Scientist: How does a small helical protein grip a surface that mixes greasy side chains with polar and charged ones? The target is a bacterial TetR/AcrR family transcriptional regulator, and the binder is a 63-residue minibinder.

Target sequence: MPRPKLHSDEAVLEGARKVLKERGPEAFTLNDVATAVGISRAALIQRFTNRQTLLRHIMAHSVELTRSHLNDMPVDVGPQALWRFLIDLVGVMGSGDDFASNVLLAWYESQDTELRRLAVERHDLTIAAIAARAPLDGATAPNDVAQMIHSAIGGASMQWLLRRTGALDAFILAQLHPLMGLLFPGIHFQQPD

Starting binder: GVSERQKREVLANIILGAAWQQLLDTQAANNASDVSEGEKRRRLQESLSTFRSLMKIALDLLQ

Modelled complex:
């Protein structure tokens, strides 16, 4: 007789991410996810137990996407290689249409230890990727370079949210450009087009 | 060269990023701990005081 409709966990989690982006963490429900991905609520519960556990799976999936993306990028060392990497890294953030939702999600994550741990893991992956490209013999140690750049990205993003002028990625890169000059004096860095 | 305004903006952005992260970390640590509700409130109030001080410094740099 008929087979159940089969959806991979990855496909379900991608649909759930869309619902989370649209509804935010407070309004996010299992019924909305089940409807969006085309499975029953009972099937969703069987696979993910409850709403909070599904959220943890969505965020764990986000860590794996970040790891995979960073692993696909070349690792060249030096100030120019680092700048080229930062252009690509920040470019993933795009125009920033969903950035306000990301700030609200970060606040929600702070209320769940596992969600916050996953967020920190994602940040650590990014910091490590920046550090891997920083010059080994520079005046500032690679991990310190990476932590300053990562903090500056976060701060520039928050400043952009208040101003809403232009695309988020372009604003962040304009703010990072003088930081590169402070970290690596005497080196010229091209402005991105 | 990096202008004085650009130096202030760089520093402000680093401070803003750090201020936000330390507040999120404090809340997460409280939710994971067995300490009293009074101690949780004290820790959060200290973190908020730090956040407000850092925000003031960052906003002054951006003026």
């Amino acid at each position: 007789m008929p087979r159940p409709k089969l959806h991979s966990d990855e496909a379900v989690l991608e649909g759930a991410r869309k619902v989370l982006k649209e509804r935010g963490p407070e309004a996010f429900t299992l019924n909305d996810v089940a409807t969006a991905v085309g499975i029953s609520r009972a099937a969703l519960i069987q696979r993910f137990t409850n709403r909070q556990t599904l959220l943890r799976h969505i965020m764990a999936h986000s860590v794996e996407l970040t790891r995979s993306h960073l692993n696909d990028m070349p690792v060249d060392v030096g100030p120019q290689a680092l700048w080229r990497f930062l252009i690509d890294l920040v470019g993933v953030m795009g125009s920033g249409d969903d950035f306000a939702s990301n700030v609200l999600l970060a606040w929600y994550e702070s209320q769940d230890t596992e969600l916050r741990r996953l967020a920190v893991e994602r940040h650590d992956l990014t910091i490590a990727a920046i550090a891997a490209r920083a010059p080994l013999d520079g005046a500032t140690a690679p991990n310190d370079v990476a932590q300053m750049i990562h903090s500056a990205i976060g701060g520039a993003s928050m400043q952009w949210l208040l101003r809403r002028t232009g695309a988020l990625d372009a604003f962040i890169l304009a703010q990072l450009h003088p930081l590169m000059g402070l970290l690596f004096p005497g080196i010229h860095f091209q402005q991105p087009d | 060269g990096v202008s004085e305004r650009q130096k202030r903006e760089v520093l402000a952005n680093i401070i803003l990023g750090a201020a936000w992260q330390q507040l999120l970390d404090t809340q997460a640590a409280n939710n994971a701990s067995d300490v009293s509700e009074g101690e949780k409130r004290r820790r959060l109030q200290e973190s908020l005081s730090t956040f407000r001080s850092l925000m003031k410094i960052a906003l002054d740099l951006l003026q």

Colleague: The binder mainly uses its first helix, which runs from the target's P178 and L182, past G155, to W107 and R116. All structures and binding effects here are computed estimates that would need experimental confirmation.

Scientist: How should the variant with N to S at position 13 rank against the starting design?

Colleague: Level with it in predicted binding, so the start remains the current lead. Like asparagine, serine in this first-helix position lies against the target's A152, G155 and A156 and hydrogen-bonds to Q159 and Q175. A small polar group seems sufficient, although the binder's V10 loses touch with target L182, and its I14 with target M148.

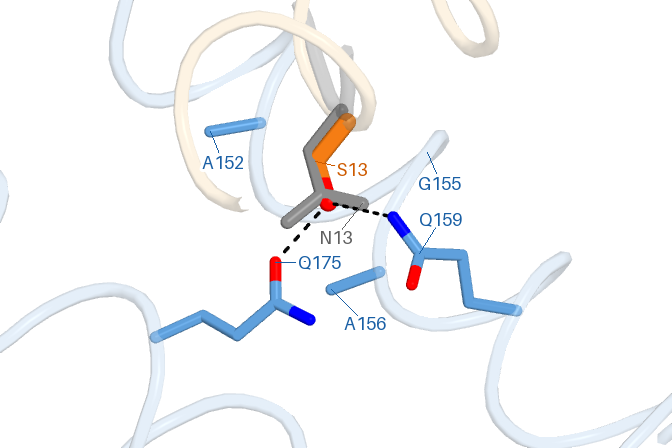
N to S at position 13, with the old side chain gray, the new one orange, and target A152, G155, A156, Q159 and Q175 blue. Dashes in these pictures mark polar contacts in a single prediction; the text counts only contacts that most of the models share.

Scientist: How's binding affected by V to E at position 2?

Colleague: Very negatively, in the prediction. This loop valine rests on the target's P178, G181 and L182. The variant cannot be placed reliably, but a charge is probably costly on such a nonpolar patch.

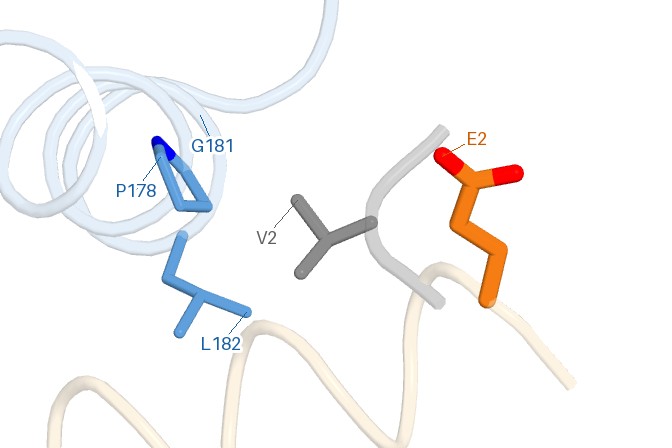
V to E at position 2, laid onto the earlier design's pose, with target P178, G181 and L182.

Scientist: Would Q to M at position 6 outcompete the current lead?

Colleague: No, it is expected to lose. The glutamine, early in the first helix, leans on target P178. Methionine might seem a good partner for proline, but its placement is uncertain, and the contacts don't explain the decline.

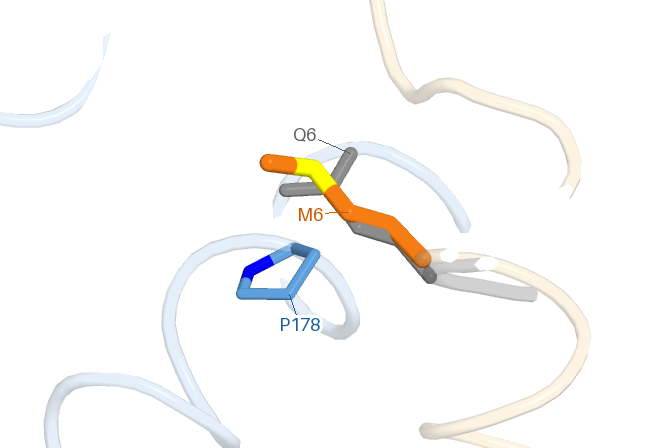
Q to M at position 6, with target P178.

Scientist: Compared with the current lead, does V to A at position 2 improve binding?

Colleague: No, predicted binding declines. There is no dependable structure, but alanine presumably covers less of the target's P178, G181 and L182. Taken with glutamate, this suggests that losing nonpolar bulk hurts and adding charge hurts more.

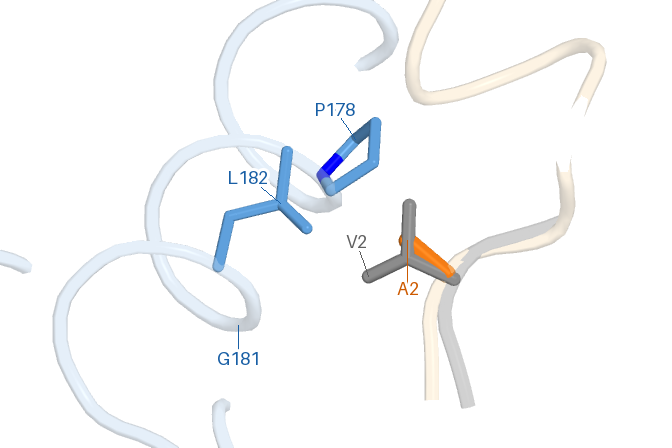
V to A at position 2, with target P178, G181 and L182.

Scientist: Does N to H at position 13 give better affinity?

Colleague: No, poorer computed affinity, and an unresolved pose. Asparagine and serine both fit against the target's G155 and A156 while bonding to Q159 and Q175. Histidine can hydrogen-bond too, but its ring may be too large here.

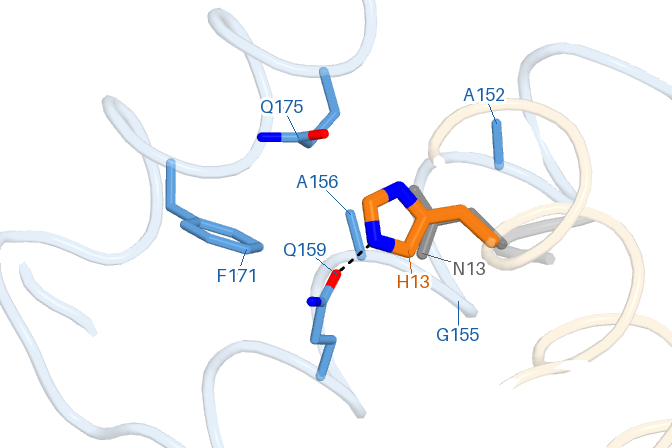
N to H at position 13, with target A152, G155, A156, Q159, F171 and Q175.

Scientist: Where does L to Y at position 24 rank against the current lead?

Colleague: Far below it in predicted binding. This first-helix leucine nestles among the target's A106, W107, S110 and R116. Where tyrosine would sit is unclear, but it probably overfills that space.

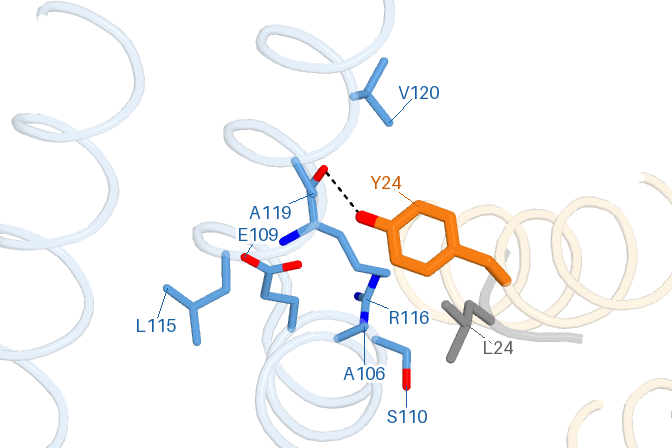
L to Y at position 24, with target residues including A106, S110 and R116.

Scientist: What does L to K at position 16 do to binding?

Colleague: It is predicted to weaken it greatly. The leucine, midway along the first helix, only grazes target G155, so there is little contact to lose. Without a trustworthy pose, I can only infer that lysine brings a charge where water cannot easily reach it.

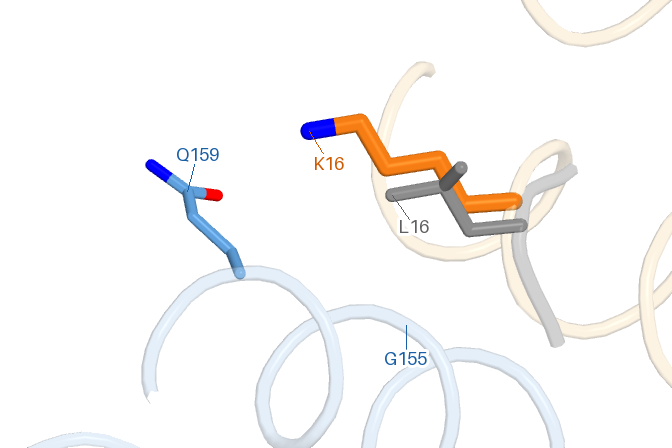
L to K at position 16, with target G155 and Q159.

Scientist: Would L to M at position 16 outcompete the current lead?

Colleague: Yes, by a wide predicted margin, and it becomes the current lead. Where leucine skimmed target G155, methionine settles against M158 and Q159. The binder's N13 also gains a hydrogen bond to the backbone of target A156. A flexible, uncharged chain may reach surface that branched leucine cannot.

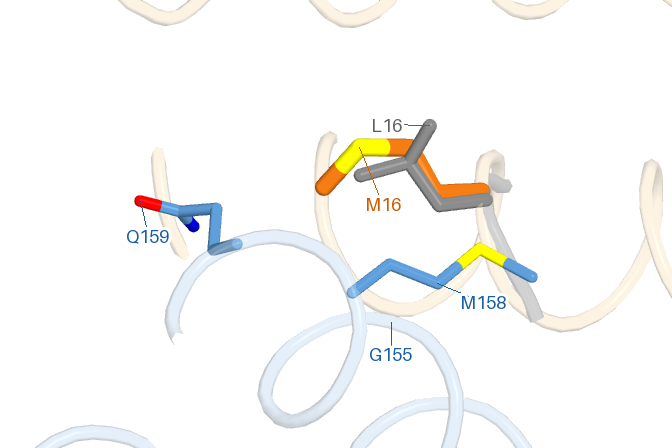
L to M at position 16, with target G155, M158 and Q159.

Scientist: With M16 carried forward, does L to T at position 24 improve binding?

Colleague: No, modelled binding falls sharply, leaving no reliable pose. Threonine is shorter, more polar and less suited to helices, so it probably cannot fill leucine's place among target A106, W107, S110 and R116. Both a larger and a smaller replacement fare badly here.

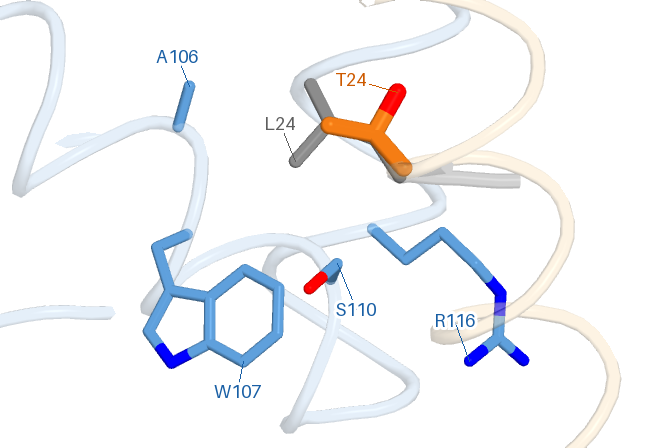
L to T at position 24, with target A106, W107, S110 and R116.

Scientist: Does N to I at position 13 give better affinity than the current lead has?

Colleague: No, much poorer predicted affinity. Its arrangement is uncertain, but isoleucine's side chain cannot make asparagine's hydrogen bonds to target Q159, Q175 and the A156 backbone. Alongside serine and histidine, that suggests this position needs to be both small and polar.

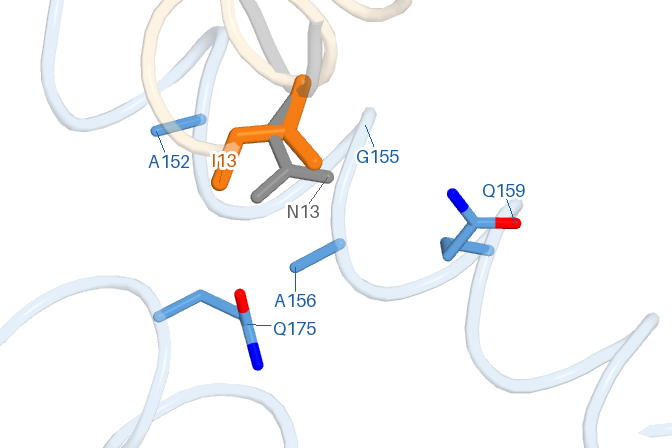
N to I at position 13, with target A152, G155, A156, Q159 and Q175.

Scientist: How should D to P at position 25 be ranked?

Colleague: Far below the current lead, by computation, and with no settled pose. The aspartate forms a salt bridge with target R116. Proline removes the charge and probably distorts the first helix, and this variant cannot separate those effects.

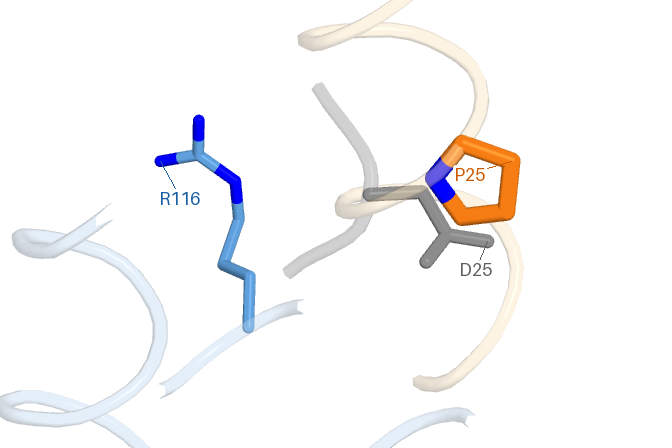
D to P at position 25, with target R116.

Scientist: How's binding affected by M to H at position 16?

Colleague: Positively, in the prediction, so this becomes the current lead. Histidine gives up methionine's contacts with target M158 and Q159 and merely brushes G155. Meanwhile the binder's second helix gains contacts: L54 meets target Q147 and M148, and I57 meets target D144. The binder's N13 and N31 lose hydrogen bonds to the target backbone at A156 and S110, respectively, and its L62 leaves target Q159. Histidine's own contacts don't explain the gain, which may come from a shift in how the binder sits.

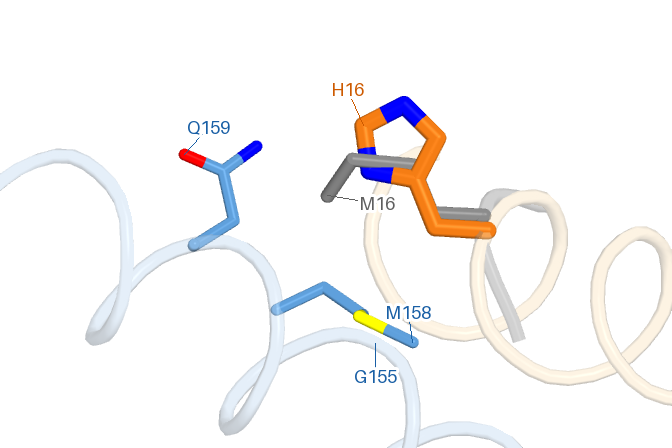
M to H at position 16, with target G155, M158 and Q159.

Scientist: Would Q to H at position 27 outcompete the current lead, which now carries H16?

Colleague: No, it is expected to lose heavily. This glutamine, late in the first helix, lies against target W107. A rigid ring may fit poorly beside that tryptophan, though the variant's structure is too uncertain to tell.

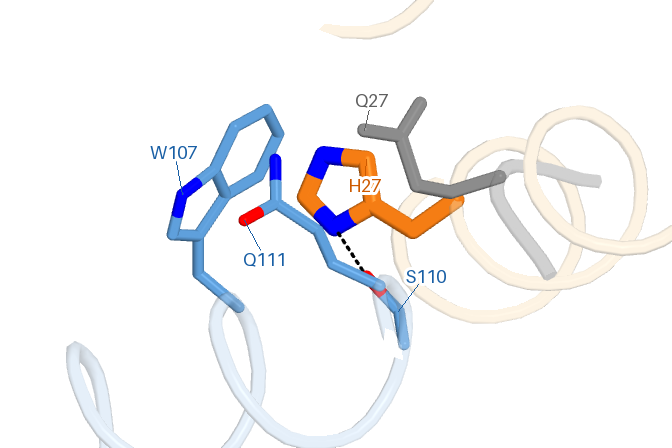
Q to H at position 27, with target W107, S110 and Q111.

Scientist: Does Q to E at position 6 improve binding over the current lead?

Colleague: No, predicted binding is on a par, so glutamine stays. Glutamate has nearly the same shape and keeps the contact with target P178, although the binder's L62 parts from target L182. Given the methionine result, shape or polarity may matter more here than charge.

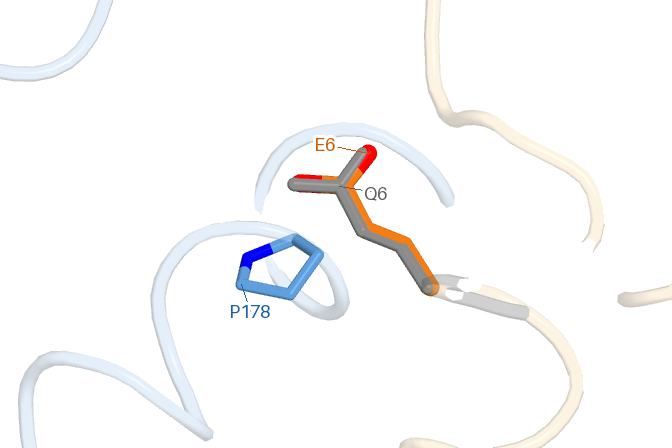
Q to E at position 6, with target P178.

Scientist: Does V to W at position 10 give better affinity?

Colleague: No, far poorer computed affinity. This first-helix valine tucks against the target's P178, L179 and L182. The variant has no convincing placement, and tryptophan is probably too bulky for that spot.

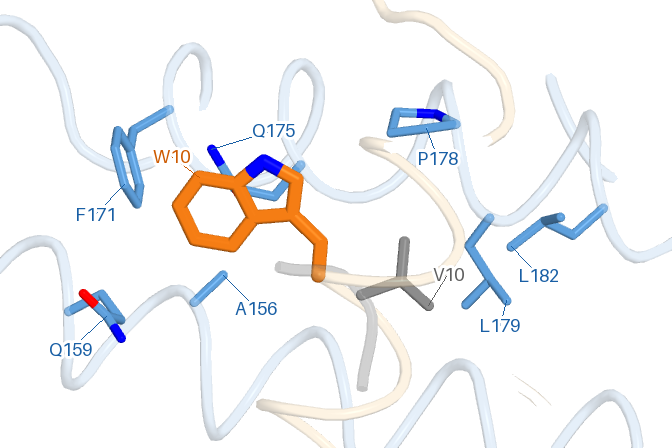
V to W at position 10, laid onto the earlier design's pose, with target residues including P178, L179 and L182.

Scientist: Which design is best overall?

Colleague: The one whose only difference from the start is L to H at position 16, reached by way of methionine. Its predicted binding is far better than the start's, and its interface is modelled with confidence.

Final binder: GVSERQKREVLANIIHGAAWQQLLDTQAANNASDVSEGEKRRRLQESLSTFRSLMKIALDLLQ

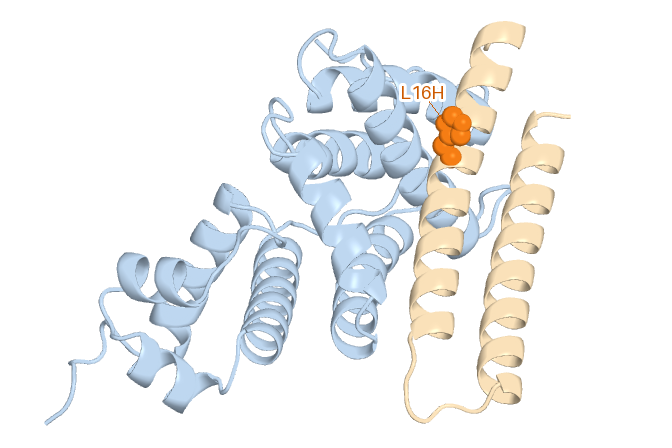
The final complex, with the target pale blue, the binder pale orange and the replaced side chain, H16, as orange spheres.

Scientist: So what does this target want from a binder?

Colleague: The predictions favor nonpolar side chains of closely matched size: the binder's V2 and V10 on the target's P178 and L182 patch, and its L24 between target W107 and R116. Binder position 13 suits a small hydrogen-bonding residue, asparagine or serine, and position 6 accepts glutamine or glutamate. They also favor keeping binder D25 beside target R116 and binder Q27 against target W107.

The gains come at position 16, where histidine ranks above methionine and methionine far above leucine. With histidine, the binder's L54, I57 and L61 gather around target M148. Those residues are untested by replacement, as are the binder's I14 on target M148 and its W20 and L23 on target W107.

The predictions argue against glutamate or alanine at position 2, methionine at 6, great bulk at 10, large or nonpolar side chains at 13, lysine at 16, tyrosine or threonine at 24, proline at 25 and histidine at 27.